Side-chain replacements in a minibinder against Darcynin 1

The target is Darcynin 1 from Actinomycetes.

Target sequence: MRYGIVLTCTVTPRWLALSREERDAMRAAHLDPVFAAYADRVRARFFDAEAFNGRFSDFAVLETDDLGAYYFLVEALRDTPLVSEGHFVLGEVFLGVEDGFQAYQRALAEGAGSR

Starting binder sequence: SDDERERRNLRVFIRALDRLKKSRRQLAEAEENGASDEEIQRIRNEISSLLQLILALIFSGDSDEFARAYRRAQQ

Folding the sequences together gives this model.
């Protein structure tokens, strides 16, 4: 079963006070390795969103069939200085099942239930 | 293997339940202490994230096994 997850986050004044070079170094040292460690199980795409709303600055779209891997990825993110030292604040999560209604209808028709 | 993934997901389920309990306590303390709206919303977002993960695990897993794990975590 394939899950889609939208994870929002907001960069803080502490992050914005860094130079571009410092921000690049922080991403390379702490963000990129976390997503690379789970890349075989969690596909991730990142989107800048600050120009389009006032609630969050960024979001990631994650796809996985392994919810445990997703959970450990988020725990690893929380342990980075990016989160623990307040450069990023993790926001809302929206979790869903890809084509969940169609999968449910197929299961009913194929005898998971005779109804 | 699928069995190893299920065992890991049961452990994740138990950890998520424990973290949910801690986050609910943290929310109650933050509200009592007059924390900022931003801090309260951050905690609520974490609670929501954990609930969505817990529900997804229940939906995808063996419901009897997860129900037993849930009861143990509530003790």
């Amino acid at each position: 079963m394939r899950y889609g997850i939208v994870l929002t986050c907001t960069v803080t004044p502490r992050w914005l006070a860094l130079s571009r070079e410092e921000r690049d170094a922080m991403r390379a040292a702490h963000l990129d390795p976390v997503f690379a460690a789970y890349a075989d199980r969690v596909r991730a795409r990142f989107f800048d969103a600050e120009a389009f709303n006032g609630r969050f600055s960024d979001f990631a779209v994650l796809e996985t069939d392994d919810l445990g891997a997703y959970y450990f990825l988020v725990e690893a993110l929380r342990d980075t200085p990016l989160v623990s030292e307040g450069h990023f604040v993790l926001g809302e999560v929206f979790l869903g099942v890809e084509d969940g209604f169609q999968a449910y209808q197929r299961a009913l028709a194929e005898g998971a239930g005779s109804r | 293997s699928d069995d190893e993934r299920e065992r890991r997901n049961l452990r994740v389920f138990i950890r998520a339940l424990d973290r949910l309990k801690k986050s609910r306590r943290q929310l109650a303390e933050a509200e009592e202490n007059g924390a900022s709206d931003e801090e309260i919303q951050r905690i609520r977002n974490e609670i929501s994230s954990l609930l969505q993960l817990i529900l997804a695990l229940i939906f995808s897993g063996d419901s009897d096994e997860f129900a037993r794990a849930y009861r143990r975590a509530q003790q």

All structures are computer models, and effects on binding are predicted from their interfaces rather than measured.

(1) The first design makes the binder replacements V12I and S49T, and computed binding falls sharply relative to the starting sequence, the initial incumbent. V12, on the binder's first helix, rests against target G68, Y71 and F72, while S49, on the second, meets target V93. Each replacement adds a carbon and might crowd a close fit. The design has no reliable bound pose, however, so its new contacts are unknown.

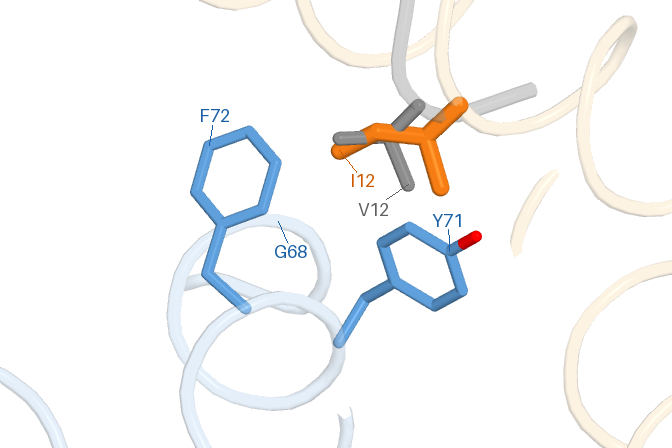
V12I beside target G68, Y71 and F72, with the old side chain gray, the new one orange and target residues blue. Here and below, any dashes link polar atoms that lie close in one sampled model; the text counts only contacts that most of the models share.

(2) R5P, A16I, R19K and L53M are predicted to impair binding greatly. In the incumbent, R5 and R19 form salt bridges with target D65 and E75, respectively, L53 lies against target L67 and Y71, and A16 grazes that tyrosine. The design cannot be placed with confidence. Proline removes a charge and may distort the first helix, but any of the four replacements could contribute.

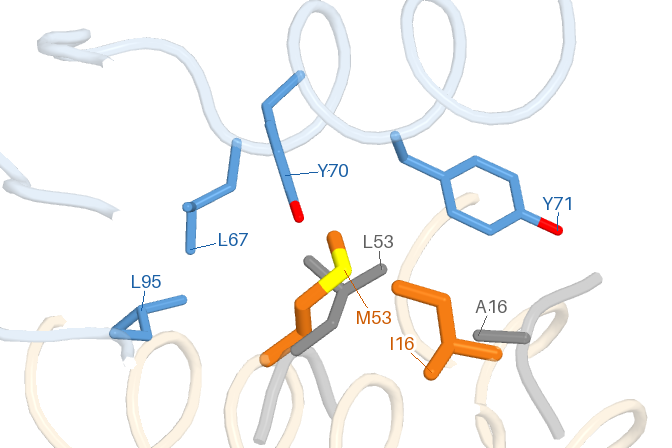
L53M and A16I with target L67, Y70, Y71 and L95.

(3) With V12M and L57F, computed binding goes down. Both replacements enlarge hydrophobic side chains that already touch the target, V12 around G68 and L57 at L67. No dependable pose emerges, so a shortage of room is only a possible explanation.

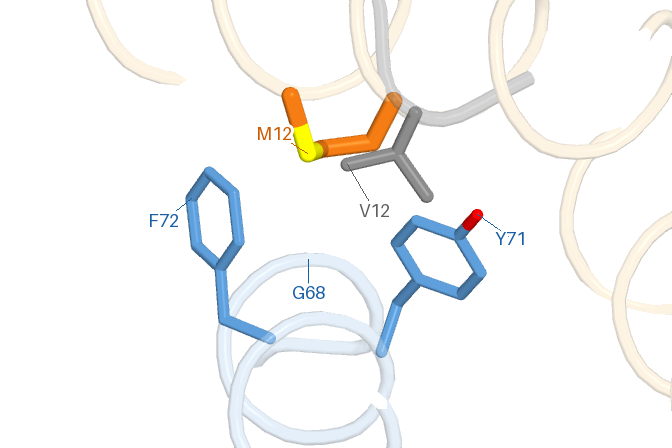
V12M next to target G68, Y71 and F72.

(4) R15K, A16I, Q52R and F59Y bring a large drop in predicted binding. The incumbent's Q52 hydrogen-bonds to the backbone of target strand residues V93 and L95, its R15 pairs with target E75, and its F59 touches target M1. A glutamine amide can both donate and accept hydrogen bonds, whereas the arginine side chain only donates. That difference may matter, although the new contacts are unresolved.

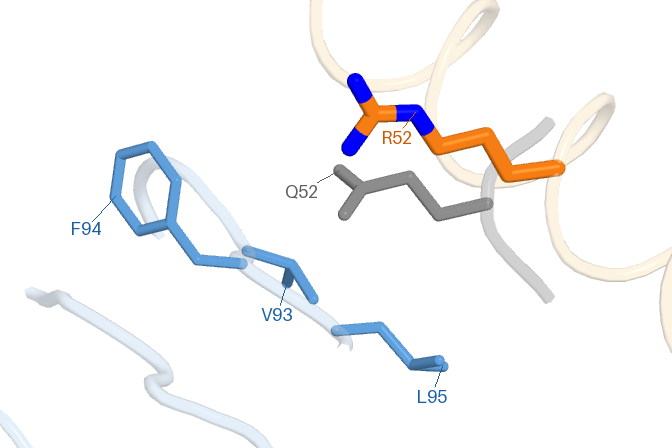
Q52R overlaid on the incumbent's pose, with target V93, F94 and L95.

(5) Pairing N9Q with V12S is predicted to impair binding. Binder N9 hydrogen-bonds to the backbone of target G68, beside the patch that V12 covers. The new pose is uncertain, but glutamine may be too long for that bond, and serine offers little nonpolar surface to the rings of target Y71 and F72.

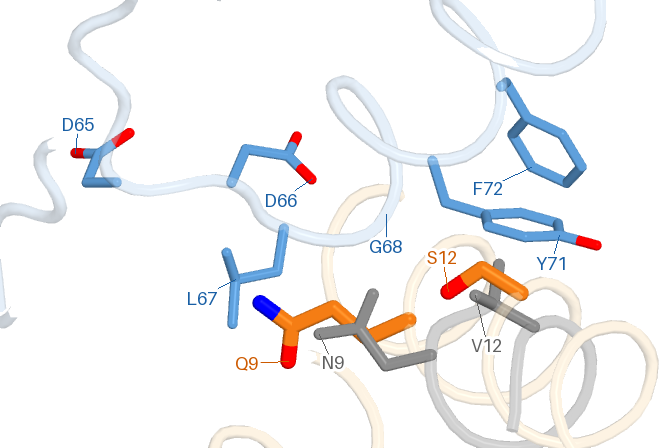
V12S and N9Q with target D65, D66, L67, G68, Y71 and F72.

(6) Computed binding goes down steeply with N45S and Q52Y. In the incumbent, N45 sits against target G91 and E92, along the strand that Q52 engages. Serine has less reach, and tyrosine is unlikely to reproduce the amide's backbone hydrogen bonds. The design may thus lose its hold on the strand, though no trustworthy pose confirms this.

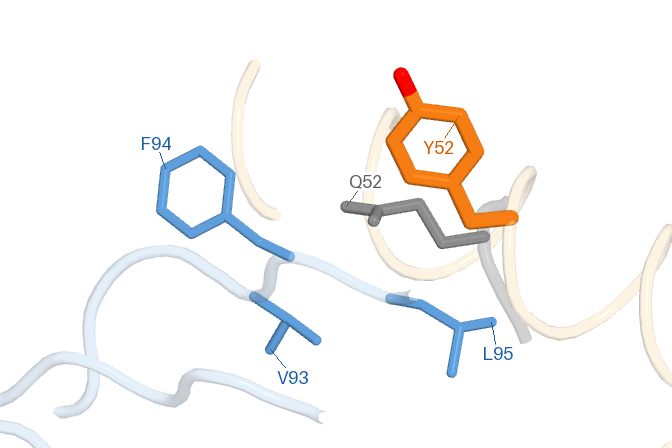
Q52Y alongside target V93, F94 and L95.

(7) The design carrying V12L, R15E, N45V and L53F is predicted to bind far more weakly. Binder R15 leans on target Y71 and forms a salt bridge with E75, so glutamate would put like charges together. The bulkier residues at binder positions 12 and 53 may also fit poorly around target Y71. Without a settled pose, both explanations remain inferences.

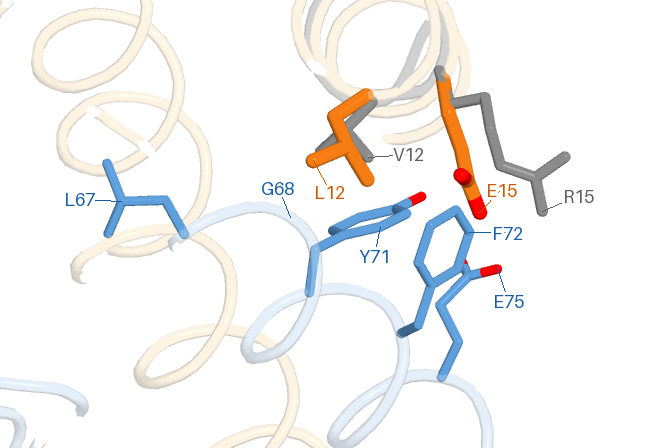
V12L and R15E overlaid on the incumbent's pose, with target L67, G68, Y71, F72 and E75.

(8) R42K, E46Q, L50G and S60R lower computed binding greatly, leaving the starting sequence as the incumbent. The contacts do not explain the loss: binder R42 and L50 have no lasting target partner, E46 and S60 only brush target R78 and Y3, respectively, and the new pose is unreliable. Glycine might destabilize the second helix.

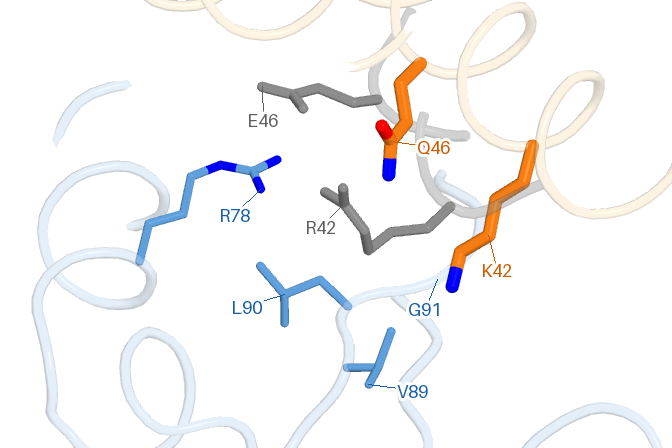
E46Q and R42K overlaid on the incumbent's pose, with target R78, V89, L90 and G91.

(9) F59L and A69L are predicted to improve binding, and this design becomes the incumbent. Binder F59 touches target M1, a contact that leucine does not maintain. Binder position 69, on the third helix, has no steady target contact before or after. Nothing in these contacts accounts for the gain, which might instead arise from packing within the binder.

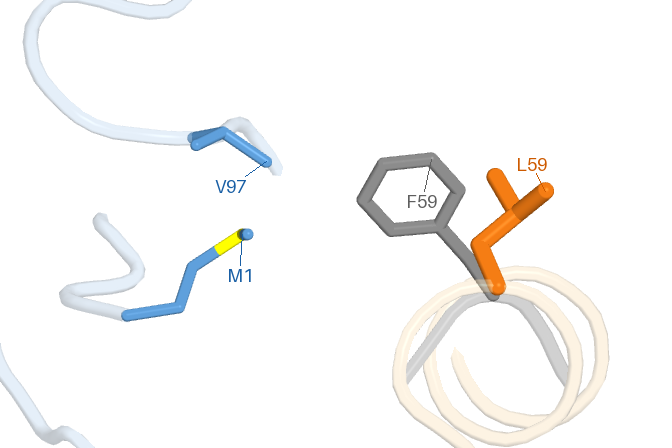
F59L with target M1 and V97.

(10) Adding L53F and S60V sends computed binding far down. The incumbent's L53 nestles against target L67 and Y71, while S60 makes only glancing contact with target Y3. The design's placement is unclear. Since design 7 also contains L53F, a rigid ring may suit this site poorly, but neither design tests it alone.

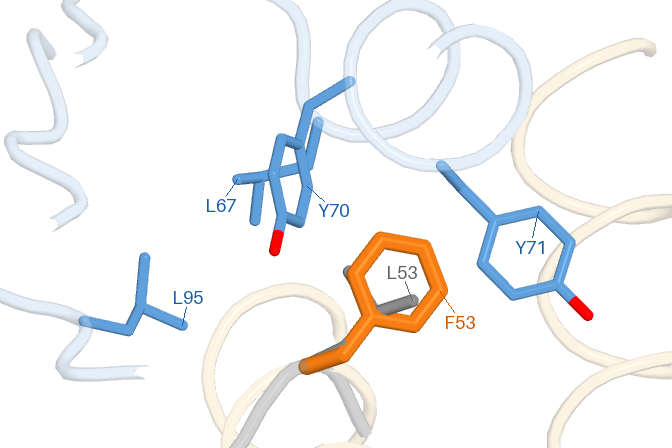
L53F among target L67, Y70, Y71 and L95.

(11) R5H, A16L, S49W and A56V are predicted to impair binding severely. Histidine, being shorter and mostly neutral, probably forfeits the salt bridge from binder R5 to target D65. Binder S49 and A56 already reach target V93 and L95, respectively, so larger side chains could push the helix off the strand. The models yield no reliable pose in which to check this.

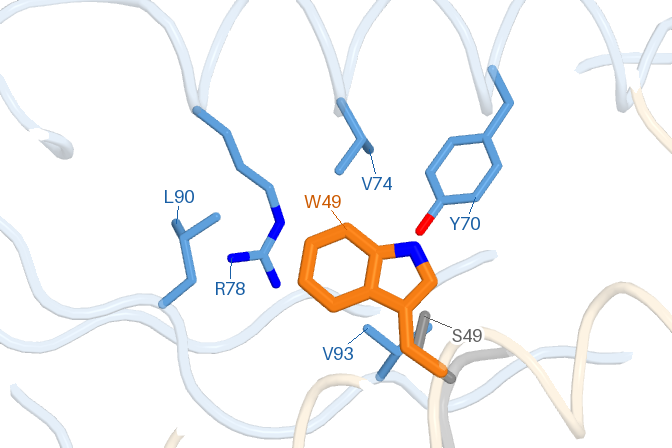
S49W with target Y70, V74, R78, L90 and V93.

(12) A steep decline in computed binding follows N9G, V12F, L53R and L57P. Binder N9 now only skims target D66 and G68, but V12, L53 and L57 together cover target L67, G68, Y71 and F72. Arginine would bring a charge into this largely nonpolar patch, and glycine and proline both tend to weaken helices. These are plausible causes, although the new interface is undefined.

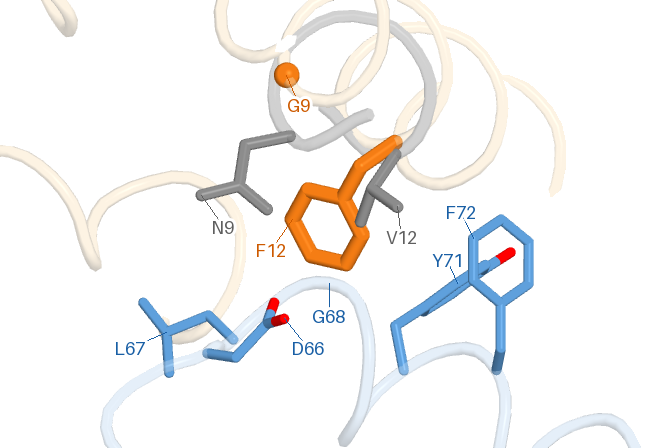
V12F and N9G overlaid on the incumbent's pose, with target D66, L67, G68, Y71 and F72.

(13) Together, N9D, R15E, E46R and L53A greatly reduce predicted binding. As in design 7, R15E would turn an attraction to target E75 into repulsion, while alanine removes most of the side chain that meets target L67 and Y71. No convincing pose is found, and the four effects cannot be separated.

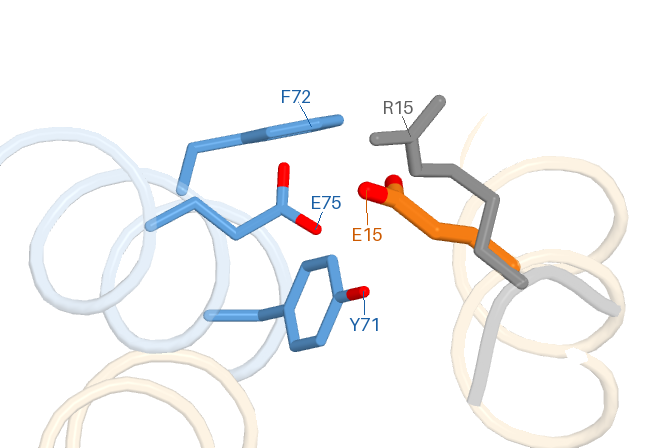
R15E overlaid on the incumbent's pose, with target Y71, F72 and E75.

(14) With F13L, S60E, R68E and R72E, computed binding goes up, and all four pass into the new incumbent. Where binder S60 hardly reaches target Y3, the longer glutamate lies against it and forms a hydrogen bond, a natural pairing for a carboxylate and a tyrosine hydroxyl. The other three positions have no stable target contact in either design. S60E is therefore the most visible candidate for the gain, but changes in the binder's charge or internal packing may contribute.

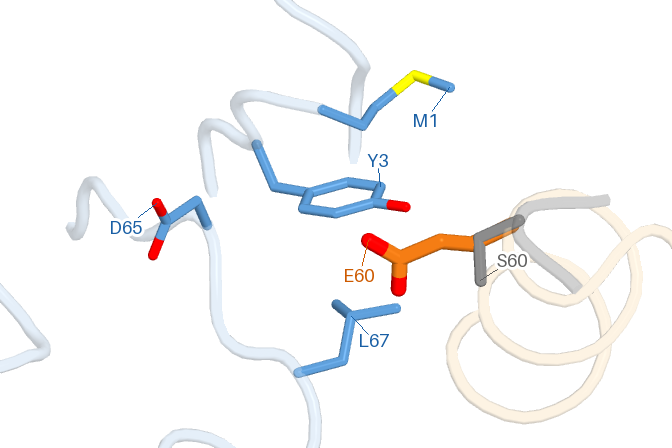
S60E with target M1, Y3, D65 and L67.

(15) Q52I and L53V are predicted to impair binding by a wide margin. Isoleucine has no polar side-chain group to keep the hydrogen bonds from binder Q52 to the backbone of target V93 and L95. Valine reaches less far toward target L67 and Y71, and two adjacent beta-branched residues may also strain the helix. The resulting pose is too uncertain to distinguish these possibilities.

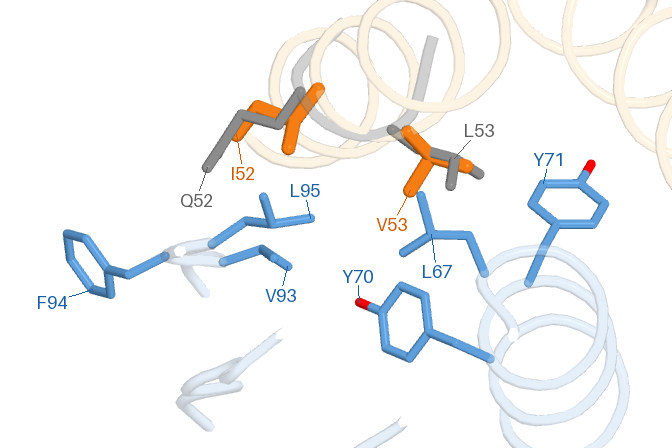
Q52I and L53V with target L67, Y70, Y71, V93, F94 and L95.

(16) I14K and S49A raise computed binding, and both are carried forward. Binder A49 keeps the contact that serine makes with target V93, while position 14 has no regular target partner as either residue. Alanine favors helices and presents a small nonpolar group to the valine. That reading agrees with the losses in designs containing the larger threonine or tryptophan, though I14K may share the credit.

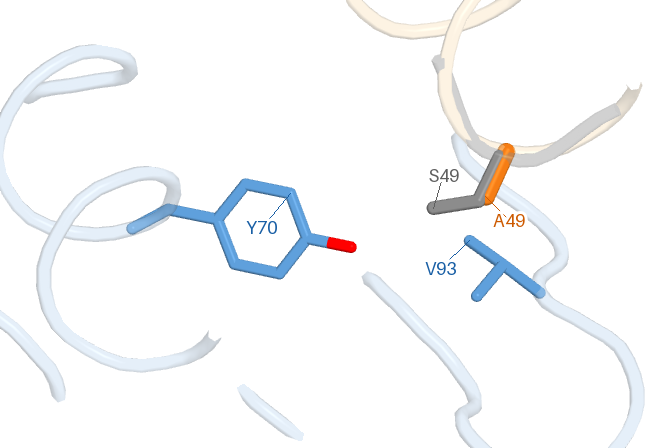
S49A beside target Y70 and V93.

(17) The combination of R44K, E46Y, D62K and A73S is predicted to improve binding and displaces the incumbent. Binder E46 has no persistent target contact at this stage, whereas Y46 hydrogen-bonds to target E75 and rests against R78. Tyrosine plausibly suits this charged pair by offering a hydroxyl to one and a flat ring to the other. The remaining replacements make no steady target contacts, though indirect contributions are possible. Elsewhere, binder R8 gains contact with target G68, and binder R19 hydrogen-bonds to target Y71, settles against E75 and no longer sits near the like-charged R78.

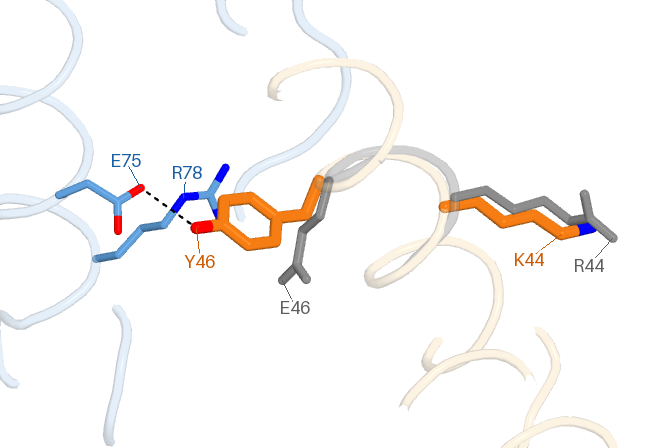
E46Y and R44K with target E75 and R78.

Design 17 is the best overall, with predicted binding far above that of the starting sequence. It accumulates F13L, I14K, R44K, E46Y, S49A, F59L, S60E, D62K, R68E, A69L, R72E and A73S.

Final binder sequence: SDDERERRNLRVLKRALDRLKKSRRQLAEAEENGASDEEIQRIKNYISALLQLILALILEGKSDEFAELYRESQQ

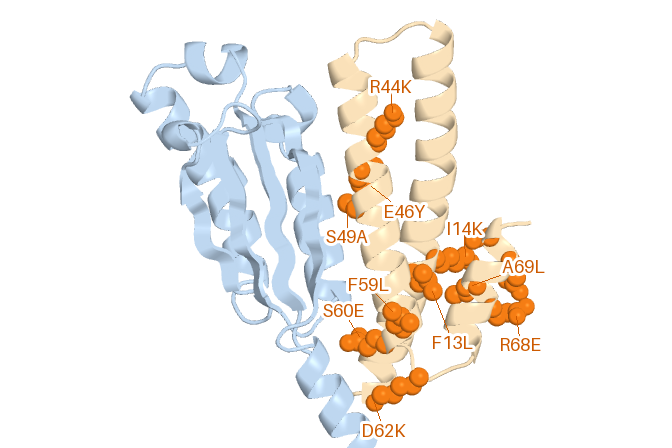
The final complex, with the target pale blue, the binder pale orange and side chains that differ from the start as orange spheres.

For this target, the predictions favor a compact aliphatic center on two binder helices: V12 against target G68, Y71 and F72, L53 against L67, Y70 and Y71, and A56 and L57 around L67. Along the target strand, they favor a small binder residue, A49, facing V93, and the Q52 amide bonded to the backbone of V93 and L95. Polar contacts surround this center, with binder R5 and R8 paired with target D66, binder R19 and Y46 engaging target E75, and binder E60 reaching target Y3.

The predictions disfavor designs that resize binder V12 or L53, remove the Q52 amide, add bulk at position 49, make position 15 acidic, or put glycine or proline into the contacting helices. Every design changes several residues at once, so each of these preferences is inferred from combinations.